# Mutational analysis of a nanobody designed against a membrane-anchored ubiquitin-fold protein

The target was a membrane-anchored ubiquitin-fold protein from a flowering plant. The site comprised a largely hydrophobic helix near the C-terminus of the sequence used, the charged loop preceding it, and nearby residues of the fold. No binder described here was made or assayed, and all structures and binding effects are computed predictions.

Target sequence: MSAAQDQLEIKFRLIDGTDIGPKSFSAATSVATLKENILAQWPKEKDNGPRTVKDVKLISAGRILENNRTVAECRSPLCDIPGGVTTMHVVVQPPAQEKDKDWWLLTILKLVK

Starting nanobody (123 residues): QVKLEESGGGSVQAGGSLRLSCAASGHISSAYIMGWFRQVPGKEREGVARIITGIDFTWYADSVRDRFTISQDNAKNTVYLQMNSLKLEDTAIYYCTLYTDSPDNPDPVERVWGQGTQVTVSS

Predicted structure:
């Protein structure tokens, strides 16, 4: 019982509507570690994958998650459904030569509205 | 039309501080992105700092992280760039910009640029 409450099922929703996971993570897992898992599990057939944790933004329940926070610190009453799967949205920052377009920031804006 | 009014530029000695302001006016949606780019003559514009209005999300270029702080006053549609510990390489024209979705077509990006304000850091 209590060990199961220390685990969350998380699926990572990509911009094109496909998912990575769901996968189980402990409540002590950092957001940075979640991003490392996304890098490691990024589908090889897809272009535009992230190269580093810096390229990945995770959004959950309208909030952008900070790398140094844990899964436990990101819990909210809106997201905490016992036995449920938590969806986190993934936005990948584009290469430096496209930074003046800021489409990725506009995508984040849509997800937090 | 959205208009941007920039202020706060000028000259300062290295190690000093300046605060830039950018006020947006006109018909603005409830959420948008504001920030600064800077340009040294003969070089390409580079992003400095950006903020998504209404939420706690900011972005900084690595060269200014921990020295510059972007903040907002949503009631005035105004953002501020506090520039501390200024270095000679911070000398540039600083352009305020605003980005938002089009209400009718979410794919197009509406962009507004300010006229630019000169920041000069001397030793």
């Amino acid at each position: 019982m209590s060990a199961a409450q220390d685990q969350l099922e998380i699926k990572f929703r990509l911009i094109d509507g496909t998912d990575i996971g769901p996968k189980s993570f402990s409540a002590a897992t950092s957001v940075a570690t979640l991003k490392e898992n996304i890098l490691a599990q990024w589908p090889k057939e897809k272009d535009n994958g992230p190269r580093t944790v810096k390229d990945v933004k995770l959004i959950s329940a309208g909030r952008i998650l900070e790398n140094n926070r844990t899964v436990a610190e990101c819990r909210s009453p809106l997201c905490d459904i016992p036995g449920g799967v938590t969806t986190m949205h993934v936005v990948v920052q584009p290469p430096a030569q496209e930074k003046d377009k800021d489409w990725w920031l506009l995508t984040i804006l849509k997800l937090v509205k | 039309q959205v208009k941007l009014e920039e202020s706060g530029g000028g000259s300062v000695q290295a190690g000093g501080s300046l605060r830039l302001s950018c006020a947006a006016s006109g018909h603005i949606s409830s959420a948008y992105i504001m920030g600064w780019f800077r340009q040294v003559p003969g070089k390409e514009r580079e992003g400095v700092a950006r903020i998504i209005t209404g939420i706690d999300f900011t972005w900084y270029a690595d060269s200014v992280r921990d020295r510059f702080t972007i903040s907002q006053d949503n009631a005035k549609n105004t953002v501020y760039l506090q520039m501390n510990s200024l270095k000679l390489e911070d000398t540039a024209i600083y352009y305020c910009t605003l980005y938002t979705d089009s209400p009718d077509n979410p794919d197009p990006v509406e962009r507004v640029w300010g006229q630019g304000t000169q920041v000069t850091v001397s030793s």

Numbering is sequential along each chain and follows no antibody scheme. All mutations were in the binder, and each trial was built on, and compared with, the best design so far.

Trial 1. For Gly54Val+Trp59Tyr, predicted affinity rose. In CDR2, Val54 grazed target Val112, whereas glycine had made no steady contact. Tyr59 kept the former tryptophan's packing on target Trp104 and exchanged target Lys99 for Gln93. Either the added hydrophobic contact or the smaller ring could have helped. Both mutations were carried forward.

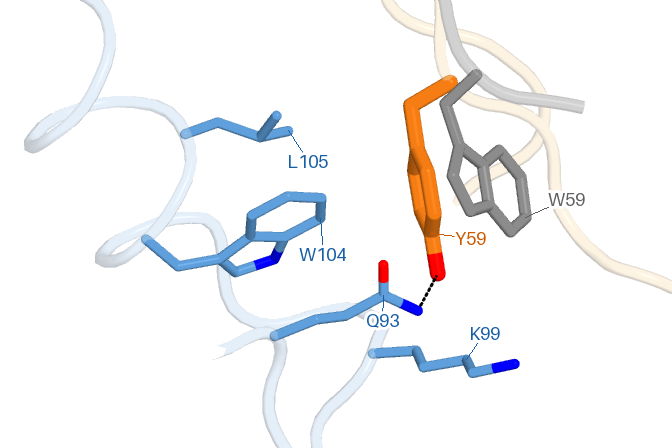
Trp59Tyr near target Gln93, Lys99 and Trp104, with the old side chain gray, the new one orange and target residues blue. Throughout, dashed lines are the polar contacts of just the one model drawn; only those that persist from model to model count as bonds in the text.

Trial 2. Modelled binding after Tyr59Phe+Pro103Thr was on par with that of the best design so far. Phe59 packed on target Gln93 and Trp104 as tyrosine had, suggesting that the hydroxyl was dispensable. CDR3 position 103 made no steady contact before or after, and binder Arg50 stopped packing on target Asp102. Neither mutation was retained.

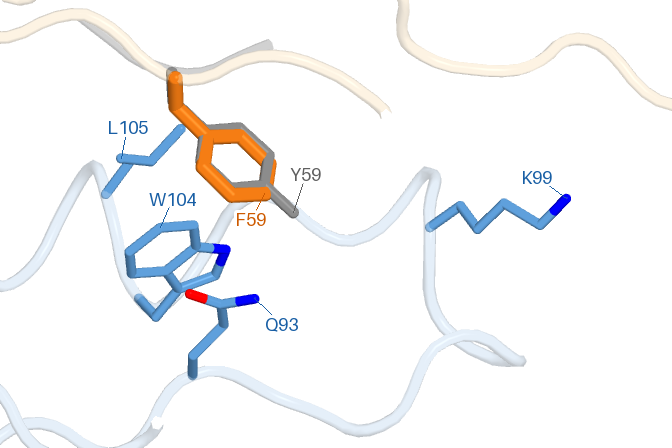
Tyr59Phe beside target Gln93 and Trp104.

Trial 3. Phe57Trp+Arg111Leu was predicted to be strongly affinity-reducing, and no reliable complex was obtained. Binder Phe57 had packed against target Lys57, Ile64 and Leu105, where a larger ring may not fit. Leucine could not reproduce the salt bridge from CDR3 Arg111 to target Asp102. The variant was discarded.

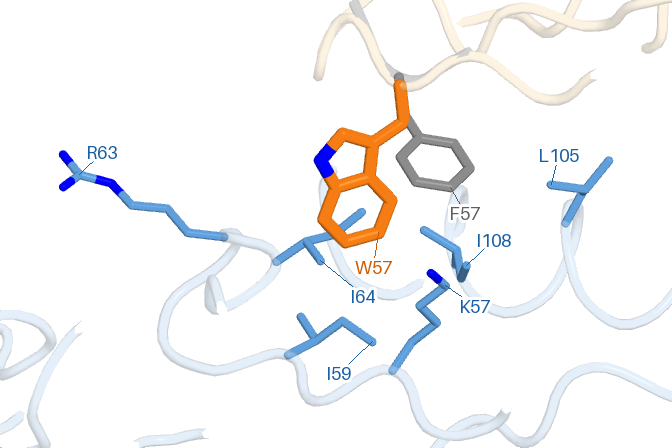
Phe57Trp, overlaid on the earlier pose, with target Lys57, Ile64, Leu105 and Ile108.

Trial 4. The binder carrying Ile55Val+Pro108Asp outperformed the best design so far in predicted binding. The shorter Val55 still packed on target Val112 but no longer reached Ile64. Binder position 108 had no steady contact as proline or aspartate, so the contacts did not explain the gain. Both mutations were kept.

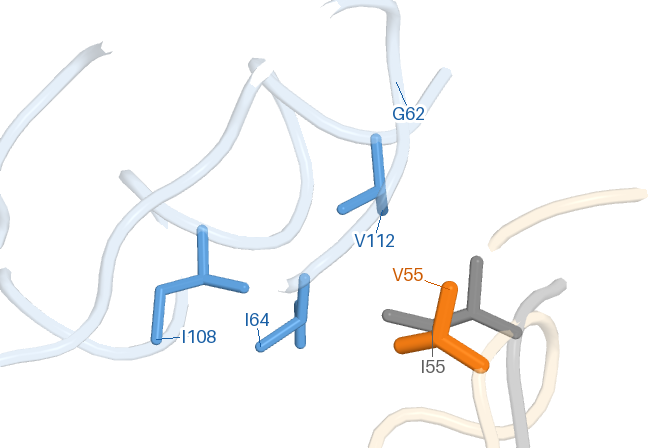
Ile55Val near target Ile64 and Val112.

Trial 5. For Ile33Phe+Phe57His, computed affinity fell sharply, and the binder could not be placed with confidence. CDR1 Ile33 had lain against target Leu105, Leu106 and Leu109. A rigid ring may have crowded these leucines, while histidine offered a more polar surface than binder Phe57. Neither mutation was kept.

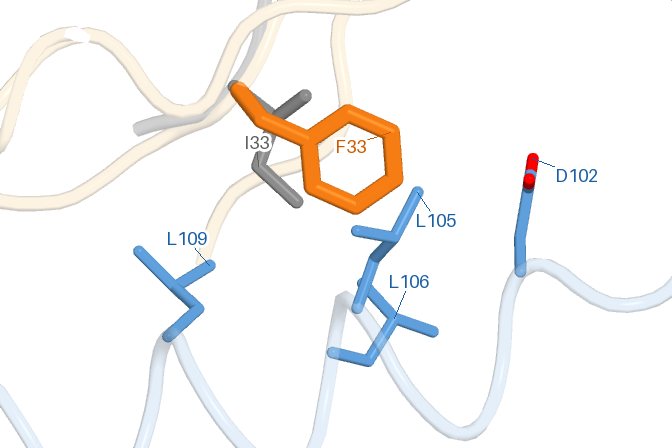
Ile33Phe facing target Leu105, Leu106 and Leu109.

Trial 6. Predicted binding after Tyr32Arg+Phe57Ile was far worse, with no dependable pose. Binder Tyr32 had only brushed target Leu109, making the well-packed Phe57 the likelier loss. Isoleucine is hydrophobic but lacks the flat ring that had contacted target Lys57, Ile64 and Leu105. The variant was dropped.

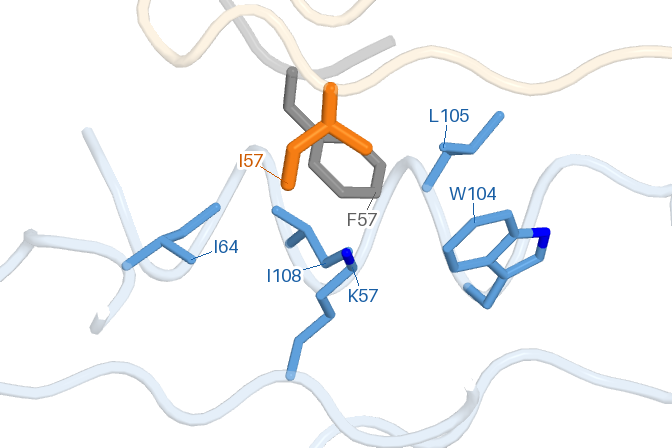
Phe57Ile among target Lys57, Ile64 and Leu105.

Trial 7. Ile33Phe+Tyr59Glu+Asp101Leu+Arg111Ile was computed to be strongly affinity-reducing and yielded no credible complex. It removed the salt bridges from binder Asp101 to target Lys113 and from binder Arg111 to target Asp102. It also replaced the ring beside target Trp104 with a charge and added bulk facing the helix leucines. The effects could not be separated, and nothing was retained.

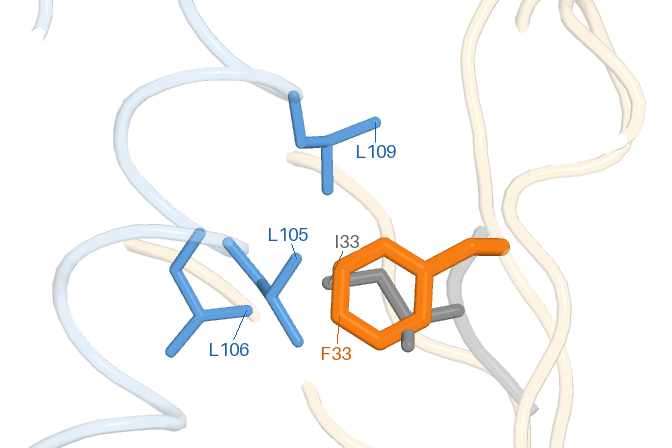
Ile33Phe with target Leu105, Leu106 and Leu109.

Trial 8. The Ala31Gln+Arg50Gly binder greatly underperformed the best design so far in modelled binding, and its pose was uncertain. Binder Arg50 had formed salt bridges with target Asp100 and Asp102 and packed on Leu105, none of which glycine's absent side chain could supply. Glutamine may also have been too large where binder Ala31 met target Lys113. Both mutations were set aside.

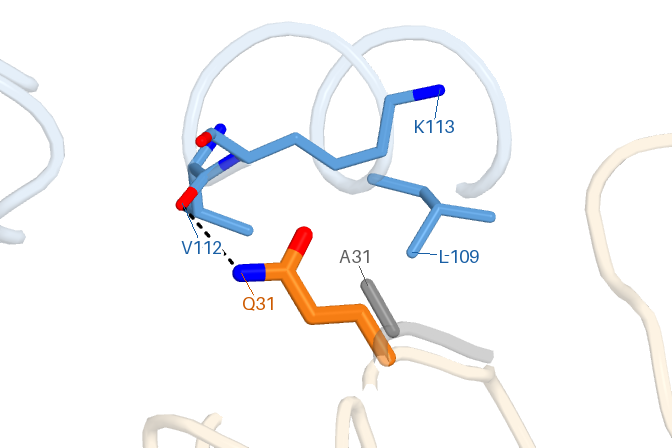
Ala31Gln near target Leu109, Val112 and Lys113.

Trial 9. For Tyr59Phe+Ser102Asp+Pro103Thr+Asn105Asp, predicted affinity rose. Phe59 preserved the packing on target Gln93 and Trp104, Thr103 lightly touched target Lys110, and binder Arg111 gained a hydrogen bond to the backbone of target Asp100. Neither new aspartate made a steady contact. Because the other two mutations had been neutral together in trial 2, on an earlier background, the aspartates may have contributed through loop shape or attraction to target lysines. All four were carried forward.

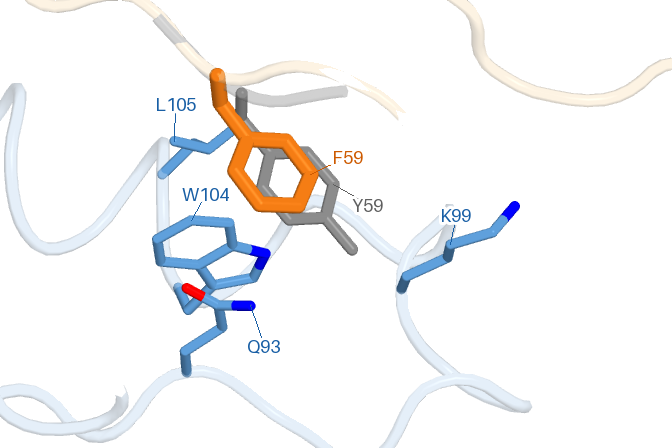
Tyr59Phe with target Gln93, Lys99 and Trp104.

Trial 10. Computed binding after Tyr99Ile+Thr100Ser was about level with that of the best design so far. Ile99 kept the tyrosine's packing on target Asp102 and Leu106 without its hydrogen bond to Asp102, which therefore appeared inessential. Ser100 lost the threonine's light contact with target Leu106 and Leu109, and binder Phe57 stopped packing on target Trp104. The mutations were not adopted.

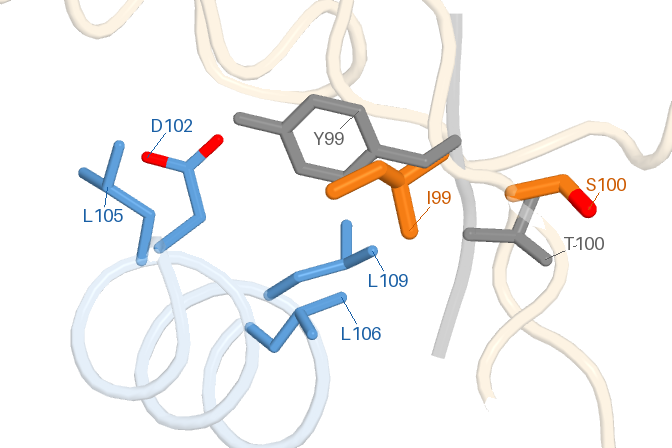
Tyr99Ile+Thr100Ser near target Asp102, Leu106 and Leu109.

Trial 11. Ile33Met+Thr100Trp was predicted to be affinity-reducing. Met33 reached target Leu105 and Leu106 but no longer Leu109, and the bulky Trp100 found no steady partner. Target Asp100 lost its contacts with binder Arg50 and framework residues Phe37 and Gly47. New contacts with target Leu105 and Lys113 apparently did not compensate, and the variant was dropped.

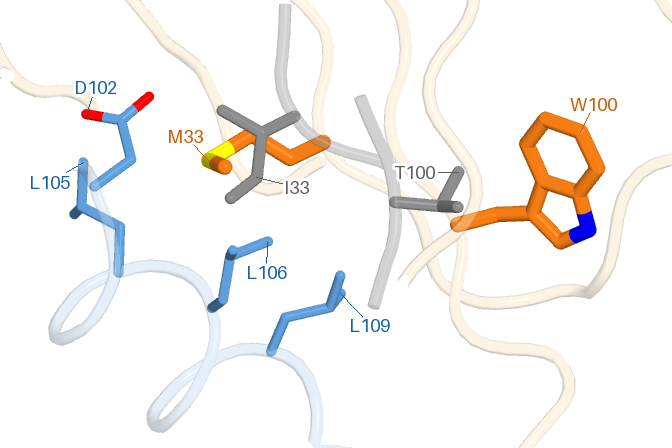
Ile33Met+Thr100Trp along target Leu105, Leu106 and Leu109.

Trial 12. The binder carrying Tyr32Gln+Phe57Thr+Phe59His+Arg111Lys fell far short of the best design so far in predicted binding, without a trustworthy pose. Polar residues replaced the CDR2 phenylalanines that had flanked target Trp104, probably weakening the hydrophobic packing. Lys111 preserved the charge, but not the guanidinium group, of the arginine that had engaged target Asp102 and the Asp100 backbone. None was kept.

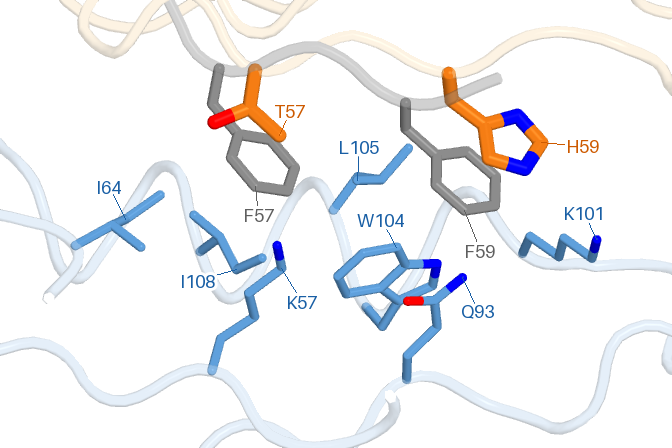
Phe57Thr+Phe59His near target Ile64, Gln93, Trp104 and Leu105.

Trial 13. For Asp101Glu+Arg111Tyr, modelled affinity fell. Glu101 maintained the salt bridge to target Lys113 but lost packing on Leu109. Tyr111 offered target Asp102 a neutral hydrogen bond in place of a salt bridge, plausibly a poorer match for a carboxylate. Binder Arg50 gained a salt bridge to target Glu98, but the framework contacts with target Asp100 disappeared. The variant was discarded.

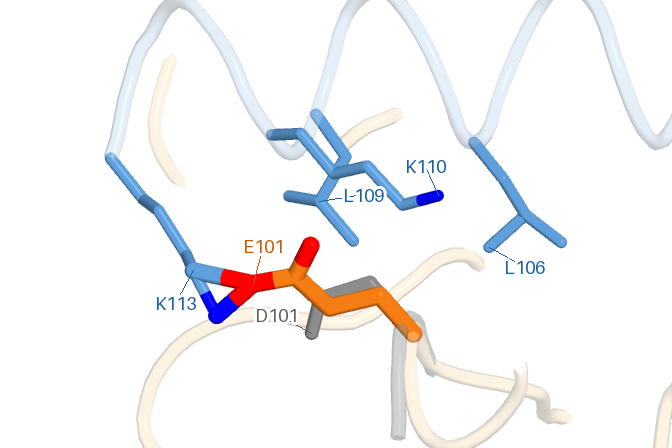
Asp101Glu beside target Leu109, Lys110 and Lys113.

Trial 14. Predicted binding after Ile33His+Phe59Tyr was far worse, and no reliable pose emerged. Tyr59 had packed on target Gln93 and Trp104 in earlier best designs, so the likelier cause was His33, a polar ring where isoleucine had met the target's leucines. Neither mutation was retained.

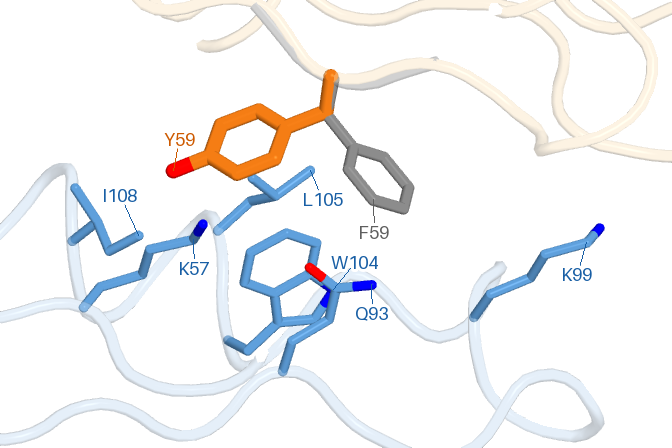
Phe59Tyr, overlaid on the earlier pose, with target Gln93 and Trp104.

Trial 15. Tyr32Lys+Arg50Leu+Asp101Glu+Thr103Val was computed to be strongly affinity-reducing, leaving the binding mode unresolved. Leucine could replace neither the salt bridges of binder Arg50 to target Asp100 and Asp102 nor its hydrogen bond to the Lys99 backbone. This seemed the largest loss, since binder positions 32 and 103 had been marginal contacts and Glu101 had reached target Lys113 in trial 13. The variant was dropped.

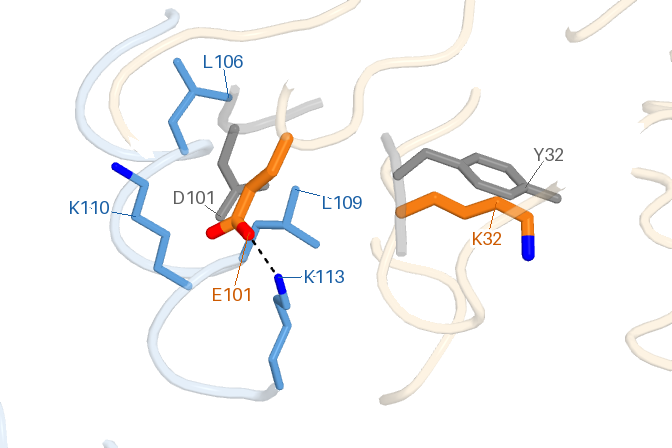
Asp101Glu+Tyr32Lys near target Leu109, Lys110 and Lys113.

Trial 16. The Tyr32Leu+Arg50Met binder greatly underperformed the best design so far in modelled binding and had no convincing pose. Methionine approaches arginine in length but is uncharged, suggesting that reach alone did not satisfy the target's aspartates. A contribution from losing binder Tyr32, which had grazed target Leu109, could not be excluded. Neither mutation was kept.

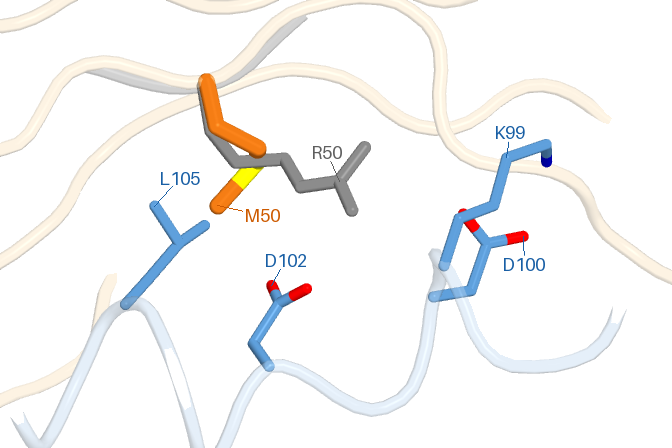
Arg50Met, overlaid on the earlier pose, with target Asp100, Asp102 and Leu105.

Trial 17. For Arg50Ile+Thr103Leu, predicted affinity fell sharply. Ile50 still packed on target Leu105, but the arginine's polar contacts with Lys99, Asp100 and Asp102 were gone, again pointing to a need for charge. The framework also released target Asp100, binder Phe57 left target Leu105, and Leu103 made no steady contact. The variant was set aside.

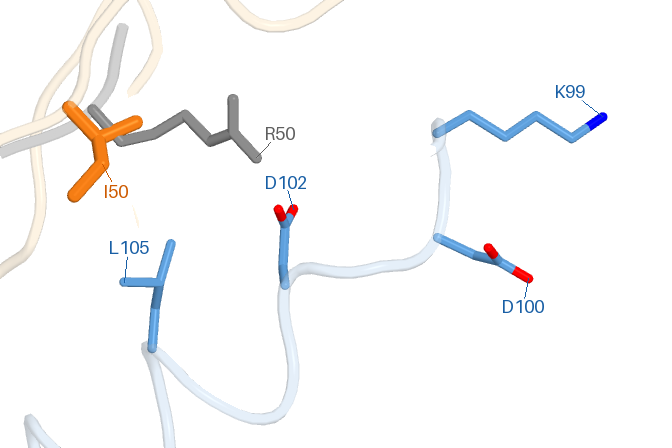
Arg50Ile with target Lys99, Asp100, Asp102 and Leu105.

Trial 18. Computed binding after Asp104Ile+Glu110Asp was better than that of the best design so far. Neither original residue had made a steady contact, nor did Asp110, but Ile104 lightly touched target Leu106. Binder Ala31, Thr103 and Pro106 gained packing on target Leu109, Leu106 and Asp102, respectively. Closer seating of CDR3 on the helix may have outweighed the losses, which included the salt bridge from binder Arg50 to target Asp100 and the packing of binder Ile33 on target Leu106. Both mutations were kept.

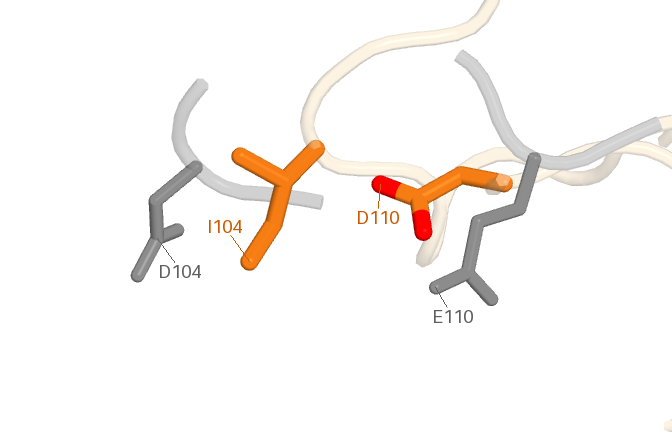
Asp104Ile+Glu110Asp, with no target residue close enough to be drawn.

The best design overall came from trial 18 and was predicted to bind far better than the starting nanobody, with a confidently modelled interface. It carried Gly54Val+Ile55Val+Trp59Phe+Ser102Asp+Pro103Thr+Asp104Ile+Asn105Asp+Pro108Asp+Glu110Asp.

Final nanobody: QVKLEESGGGSVQAGGSLRLSCAASGHISSAYIMGWFRQVPGKEREGVARIITVVDFTFYADSVRDRFTISQDNAKNTVYLQMNSLKLEDTAIYYCTLYTDDTIDPDDVDRVWGQGTQVTVSS

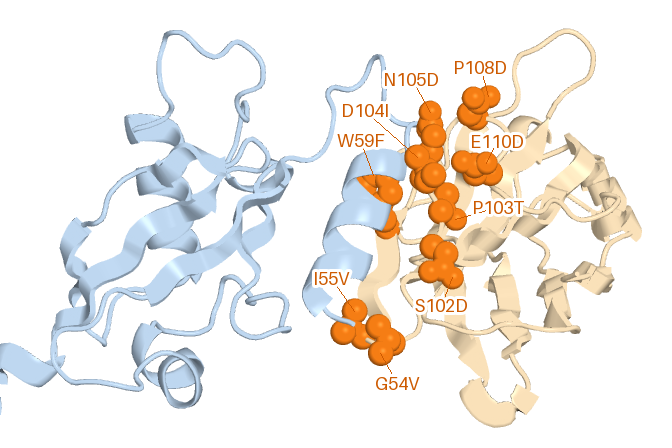
The final complex, with the target pale blue, the binder pale orange and side chains differing from the start as orange spheres.

Because mutations were always combined, preferences at single positions remain inferences. The predictions favored a hydrophobic binder surface: Ile33 against the target's helix leucines, Phe57 against target Lys57, Ile64 and Leu105, Phe or Tyr at 59 against target Trp104, and Val55 against target Val112. Around it they favored complementary charges, with binder Arg50 and Arg111 on target Asp102 and binder Asp101 on target Lys113, while framework Phe37 and Gly47 held target Asp100. Gains came with modest CDR2 changes and with peripheral CDR3 mutations, often to aspartate. The predictions argued against rings at binder position 33, uncharged residues at 50, and replacement of Phe57 or Arg111.